# Fitting a minibinder to kinase-associated lipoprotein B

How can helices grip a surface made mostly of loops, where charged side chains, histidines and exposed backbone lie among hydrophobic residues? Burying a polar group costs it its water, so a binder must offer something in exchange. That is the problem posed by this site on kinase-associated lipoprotein B from Brevibacillus.

Target sequence: MSERSLQLGDIVTVRHRTGEYISEIIELTPSKALVKTLAVLTHPTQGDLHNLYETNVPLFHQRKAMAFLEKVYVPTAVLQPYSGEGVPSYPDSLQQALQKLEEQLRERGDEYANLALHQLTQLREEYFS

Starting binder, 86 residues: GEEFIRRLVRLIIRYKLDVRDDRSEFRNFLDNVYRNIPDIARRAGGNRGRVIRYIAALLRFIEEHDFTYEEAREIERLFYRLILRA

This is the structural model for those sequences.
């Protein structure tokens, strides 16, 4: 049951730009795959991707999770088979991923966390308005 | 200041190159910069109108054109000078 030969239509987990998602493979080559987002497991970090956790950056920018059914090309090597019993609904998964990140930031409690939490407050309004 | 503008122009151009094939991430980044133009102009100092005009021009340029990492260095120098000339 541990066969790891990926095929079109397989459900996978994929880490993409600090976020993590449950996705469906809709195109597959040896080097890259086009995947379609079904659920959010980890919400992207906030701020500059090149200066993670830094507050002294020219722009501390807000980073959205990939939307439901949004497609992106990723390297085939980063795909992992999804072994869960089902795919959670996108809205529930997004809410849970946001809450998890917010909890982590509250525990961190520093200046970076405050800036990141401010961004997540604005995103929450956008996602669930 | 001058260092803030240099860092900002570099960030904008580098982000385009890093996410050029990721339409959603690139669009989200553009929206972030546009949303923050008033604050960017305040932090830049100098002529706010000029900063606003040329940051917007840079954003339109990277939206409309693709370029190499080598070409990016020249684009960075050009826009840095355009934004800071008073």
């Amino acid at each position: 049951m541990s066969e790891r030969s990926l095929q079109l239509g397989d459900i996978v987990t994929v880490r993409h730009r600090t976020g993590e998602y449950i996705s469906e493979i809709i195109e597959l080559t040896p080097s890259k795959a086009l995947v379609k987002t079904l659920a959010v497991l980890t919400h992207p970090t906030q701020g500059d991707l090149h200066n993670l956790y830094e507050t002294n950056v020219p722009l501390f920018h807000q980073r959205k999770a990939m939307a439901f059914l949004e497609k992106v090309y990723v390297p085939t090597a980063v795909l992992q088979p999804y072994s869960g019993e089902g795919v959670p609904s996108y809205p529930d998964s997004l809410q849970q991923a946001l809450q998890k990140l917010e909890e982590q930031l509250r525990e961190r409690g520093d200046e970076y966390a405050n800036l990141a939490l401010h961004q997540l407050t604005q995103l929450r309004e956008e996602y669930f308005s | 200041g001058e260092e803030f503008i240099r860092r900002l122009v570099r960030l904008i151009i580098r982000y385009k190159l890093d996410v050029r094939d990721d339409r959603s991430e690139f669009r989200n980044f553009l929206d972030n910069v546009y949303r923050n133009i008033p604050d960017i102009a305040r932090r830049a100092g100098g002529n706010r109108g000029r900063v606003i005009r040329y940051i917007a021009a840079l954003l339109r340029f990277i939206e409309e054109h693709d370029f190499t990492y080598e070409e990016a260095r020249e684009i960075e120098r050009l826009f840095y000078r355009l934004i800071l000339r008073a």

All structures and binding outcomes here are computed predictions, not measurements. Each candidate mutates the parent, the best binder so far, and its mutations are carried forward only if it improves on that parent.

## E25Q

Problem: Binder E25, on helix 2, lies against target R17 and forms a salt bridge with target R63. What does a neutral amide do here?

Solution: Predicted affinity is far lower, and no reliable binding mode emerges. Glutamine is nearly the same size, so the charge probably matters.

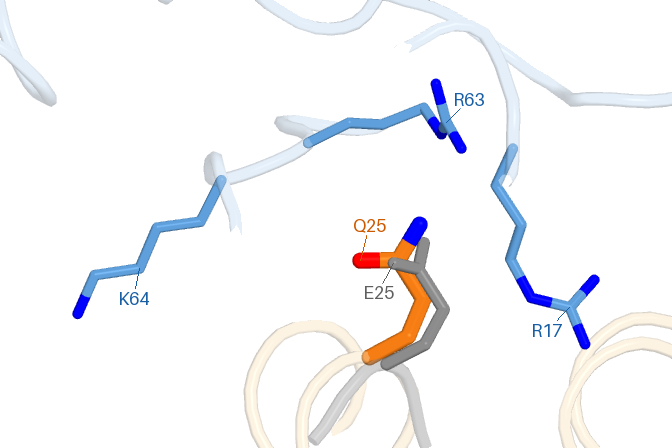
E25Q, with the old side chain gray, the new one orange, and target R17, R63 and K64 blue. Dashes in these pictures mark polar contacts in a single prediction; the text follows the consensus of the predictions, so the two can differ.

## D22L

Problem: D22, in the binder loop between helices 1 and 2, hydrogen-bonds to target H16 and pairs with the charge of target R17. How does leucine compare?

Solution: Computed binding goes down sharply, leaving the binder's placement uncertain. Leucine can supply neither polar interaction, a likely cause.

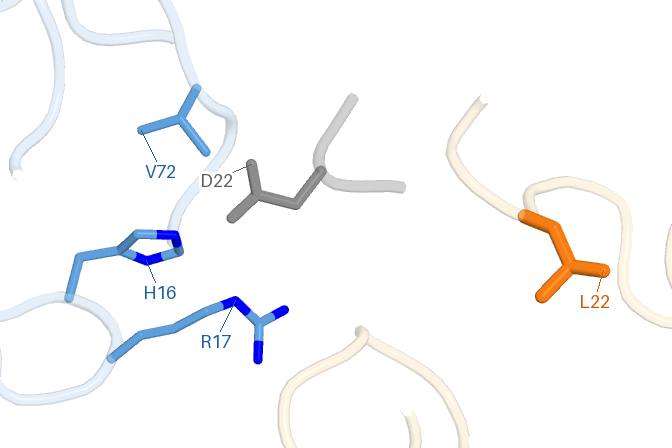
D22L, overlaid on the parent's pose, with target H16, R17 and V72.

## Y15L/E25W

Problem: Y15, on binder helix 1, touches target L49 and H61 and hydrogen-bonds to the latter, while E25 pairs with target R63. What follows from leucine and tryptophan?

Solution: The candidate is far inferior by the score, with no dependable complex. Losing the acid may suffice, so Y15L cannot be judged separately.

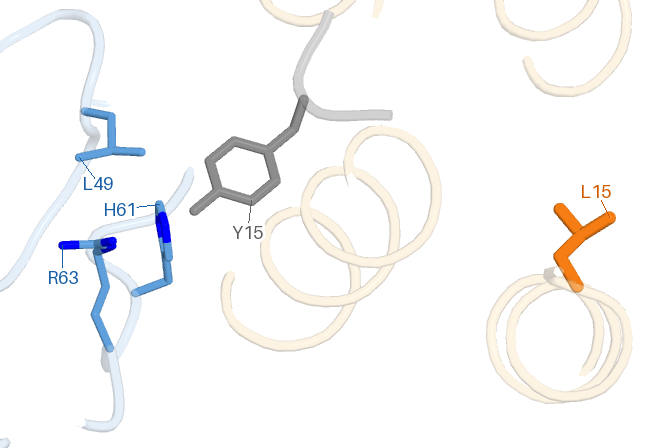
Y15L, superimposed on the parent's pose, with target L49, H61 and R63.

## L11K/E25W

Problem: L11, on binder helix 1, rests on target P58. What if it becomes lysine while tryptophan replaces the acid facing target R63?

Solution: Predicted affinity is much lower, and the docking is unresolved. All three candidates lacking E25 behave alike, which implicates the salt bridge and leaves lysine's effect unknown.

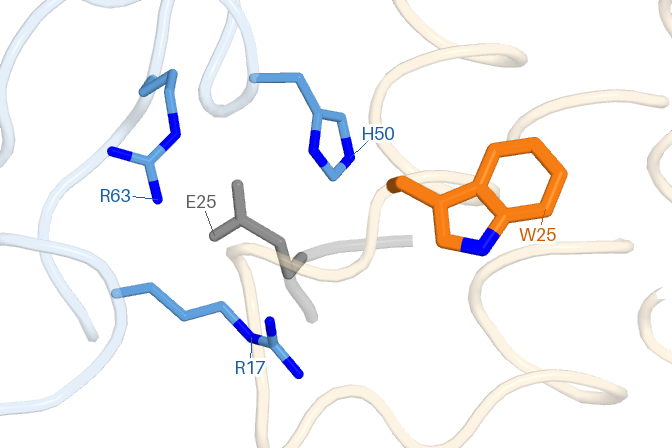
E25W, placed on the parent's pose, with target R17, H50 and R63.

## L11M/D22N

Problem: Binder L11 meets target P58, and D22 engages target H16 and R17. How do a flexible methionine and a neutral asparagine fare?

Solution: Computed binding goes down. M11 reaches target P58 and L59, but N22 only grazes its neighbours, and binder N28 loses its hydrogen bond to the target Q62 backbone. The missing charge at 22 is a plausible cause, consistent with D22L.

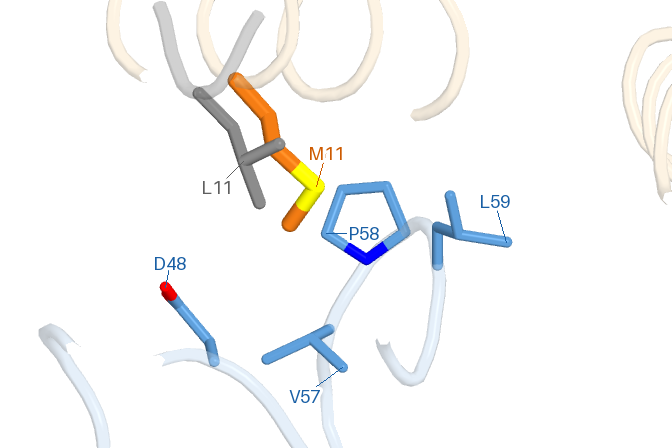
L11M beside target D48, V57, P58 and L59.

## F4M

Problem: F4, early in binder helix 1, sits against target P58. What happens when methionine replaces the ring?

Solution: Predicted affinity is lower. M4 scarcely reaches the proline, and binder L11 loses its contact there too. A flat aromatic face probably suits the proline ring better.

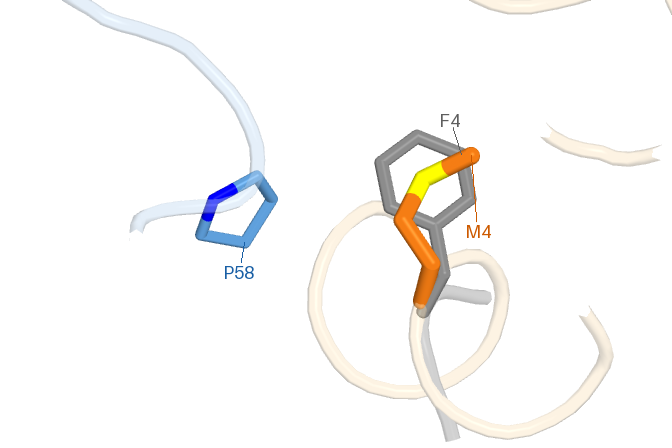
F4M with target P58.

## S24D

Problem: S24, on binder helix 2, touches and hydrogen-bonds to target E70. What does aspartate change?

Solution: This candidate is inferior by the score. D24 still contacts target E70, but two negative charges now sit close together and presumably repel.

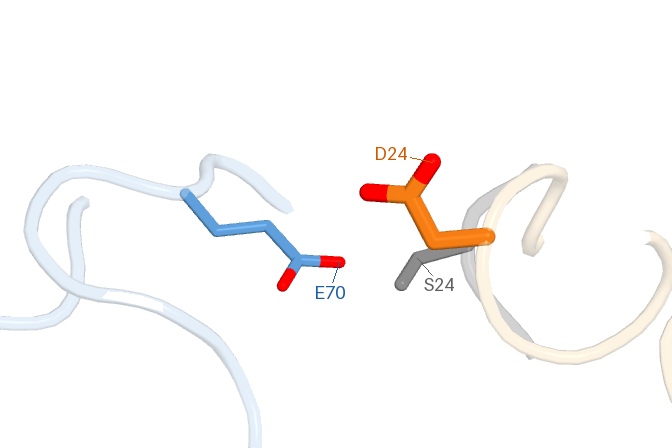
S24D with target E70.

## F4Y/D18E

Problem: Binder F4 contacts target P58. D18, on the same helix, hydrogen-bonds to target H50 and, through its backbone, to target R17. What if both side chains grow?

Solution: Computed binding is about unchanged, so the parent stays. Y4 keeps its packing and adds a hydrogen bond to the target P58 backbone, while binder R43 gains one to the target V57 backbone. E18 holds target H50, but its backbone bond disappears, as does binder R14's packing against that histidine. Gains and losses may cancel.

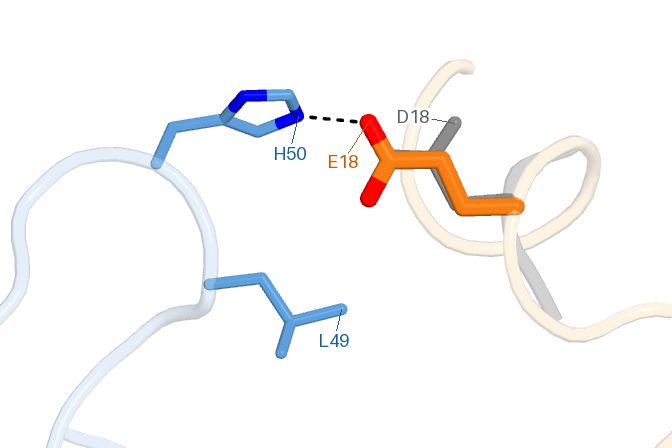
D18E near target L49 and H50.

## L8M/N28E

Problem: On binder helix 1, L8 touches target P58. On helix 2, N28 hydrogen-bonds to the target Q62 backbone and leans on target K64. Where do methionine and glutamate lead?

Solution: Predicted affinity is far lower. No trustworthy arrangement emerges, so contacts cannot tell us which mutation is responsible.

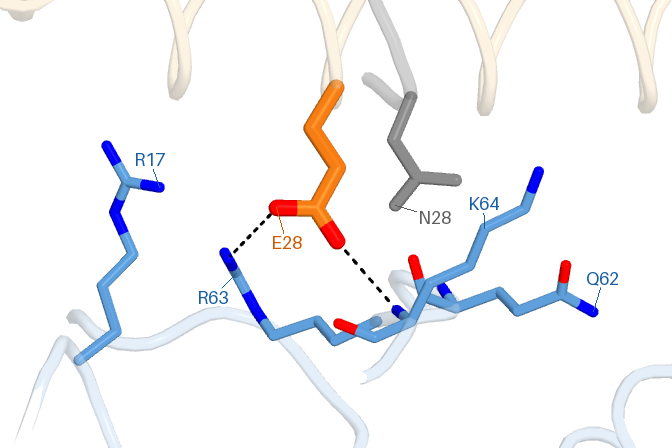
N28E among target R17, Q62, R63 and K64.

## N32T

Problem: N32, on binder helix 2, fits against target H61 and Q62 and hydrogen-bonds to the latter's backbone. How does branched threonine do?

Solution: Computed binding goes down. T32 contacts target L59 and H61, and binder V33 also reaches that leucine, but positions 28 and 32 both lose their bonds to the target Q62 backbone. The new packing apparently does not compensate.

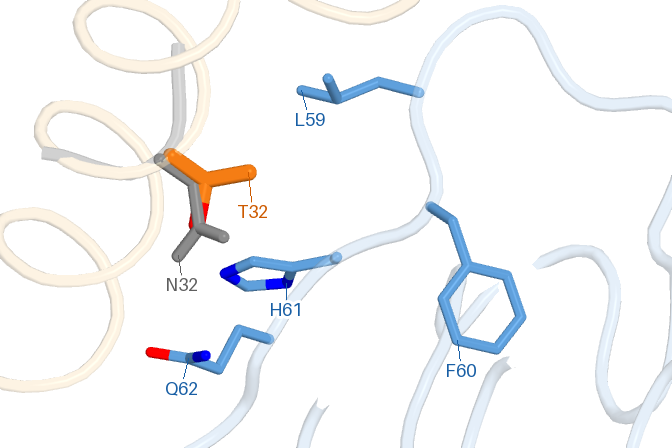
N32T beside target L59, F60, H61 and Q62.

## L11V/R35Q

Problem: Binder L11 lies on target P58, while R35, on helix 2, only brushes target Q62. What comes of shortening both?

Solution: By the score, the pair is far inferior, and its binding geometry is uncertain. Valine's shorter reach and weaker helix preference could contribute, but neither mutation is tested alone.

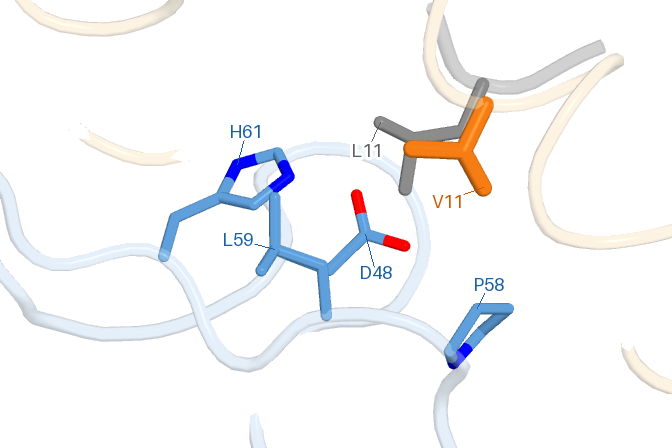
L11V near target D48, P58, L59 and H61.

## D18S/F29Y

Problem: Binder D18 bonds to target H50 and R17, and F29, on helix 2, skims target L59 and H61. What do two hydroxyl side chains bring?

Solution: Predicted affinity is lower. S18 keeps only the histidine bond, and Y29 settles against target L59 and H61. Binder R14 loses its packing on target H50, and binder N28 its bond to target Q62. These mixed changes single out no cause.

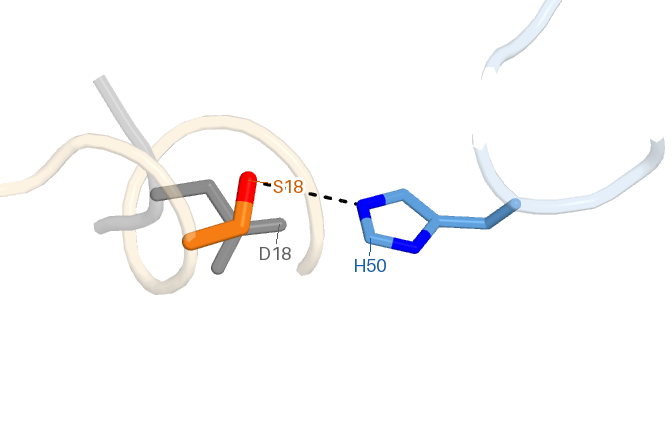
D18S with target H50.

## N32L

Problem: Return to binder N32, which touches target H61 and bonds to the target Q62 backbone. What about leucine, similar in shape but nonpolar?

Solution: Computed binding goes down. Like threonine, L32 rests on target L59 and H61 while both bonds to the target Q62 backbone vanish. Position 32 seems to need a polar group with enough reach.

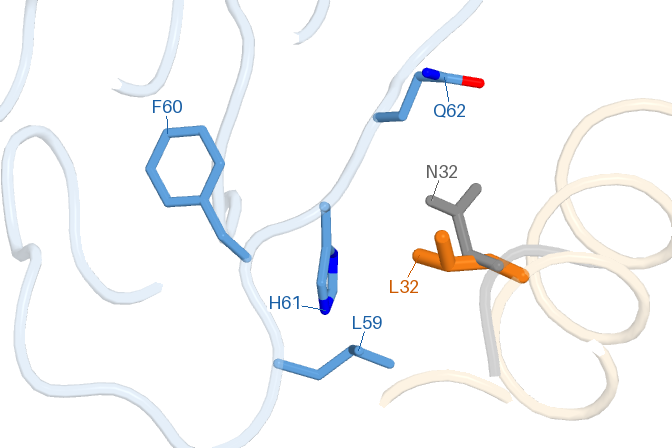
N32L alongside target L59, F60, H61 and Q62.

## L11Q

Problem: Binder L11 makes a nonpolar contact with target P58. What happens with glutamine there?

Solution: Predicted affinity is higher, and this candidate becomes the parent. Q11 keeps the proline contact, lies against target L59 and hydrogen-bonds to its backbone. Glutamine likely serves twice, packing with its methylenes while its amide satisfies a backbone group.

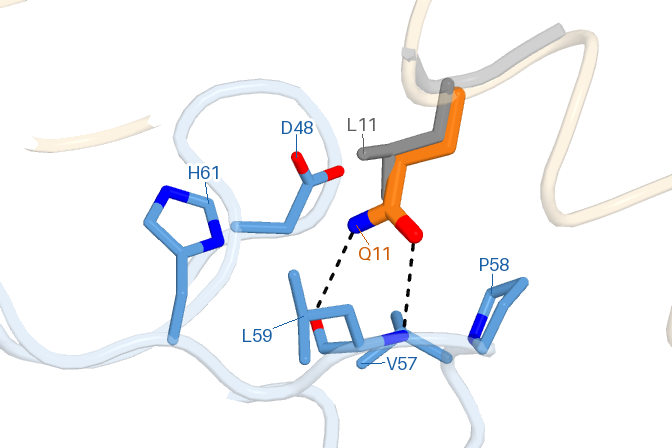
L11Q among target D48, V57, P58, L59 and H61.

## V19L/N32D

Problem: In the parent carrying Q11, V19 on helix 1 touches target R17, and N32 meets target H61 and Q62. What do a larger hydrophobe and an acid do together?

Solution: Computed binding goes up, and both mutations are kept. L19 spans target R17 and L49. D32 retains the bond to the target Q62 backbone and adds one to target H61. Binder Y15 trades its bond to that histidine for bonds to target D48 and the target L49 backbone, and gains contact with target H50. Fuller packing and the rearranged network may both help; their shares are unknown.

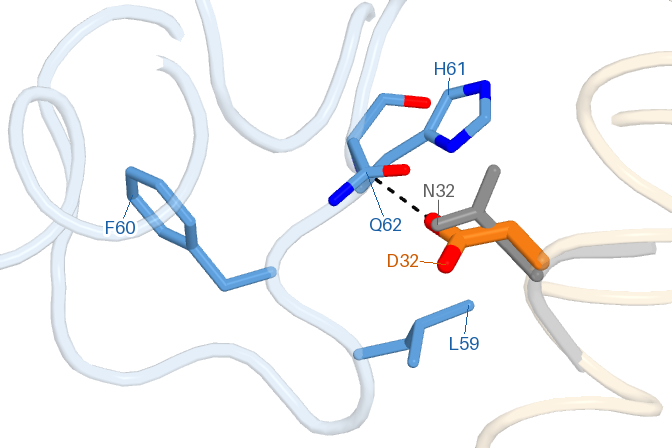
N32D next to target L59, F60, H61 and Q62.

## N28E/D32S

Problem: Binder N28 now simply rests on target K64, while D32 bonds to target H61 and Q62. What if the acid moves to 28 and serine takes 32?

Solution: Predicted affinity is much lower, and the parent stands. Both new residues make only glancing contact. Serine is probably too short to keep the bonds, and N28E, present in both this large drop and an earlier one, may contribute.

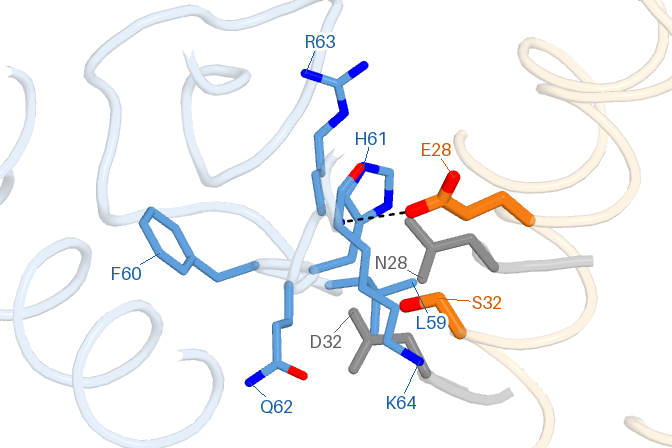
N28E/D32S with target L59, F60, H61, Q62, R63 and K64.

## What this target wants

The best design is L11Q/V19L/N32D, with a confidently modelled interface and far higher predicted affinity than the start.

Final sequence: GEEFIRRLVRQIIRYKLDLRDDRSEFRNFLDDVYRNIPDIARRAGGNRGRVIRYIAALLRFIEEHDFTYEEAREIERLFYRLILRA

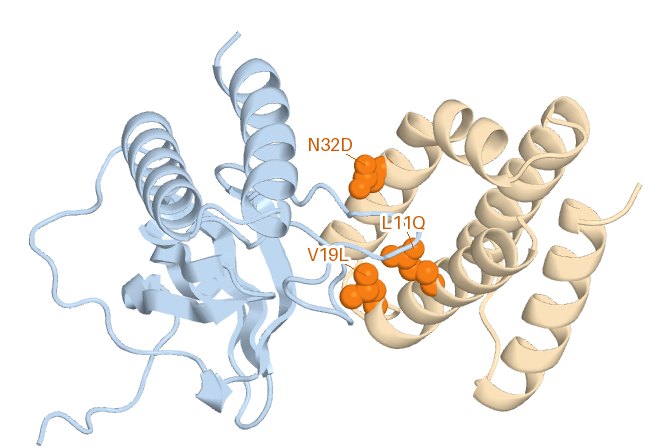
The final complex, with the target pale blue, the binder pale orange and the L11Q/V19L/N32D side chains as orange spheres.

The predictions favor acids at binder positions 22 and 25, facing target R17 and R63. Around target P58, they favor an aromatic ring at binder position 4, accompanied by L8 and by a glutamine at 11 that both packs and hydrogen-bonds. Leucine at 19 and aspartate at 32 are favored as a pair, with binder Y15 and D18 bonding to the target loop from D48 to H50.

They disfavor removing the acid at 22 or 25, placing an acid at 24 opposite target E70, and trading the hydrogen bonds at 32 for packing alone. Glutamate at 28 is suspect, though never tested by itself. On these loops, the modelled gains come from side chains that keep their existing contacts while adding new ones.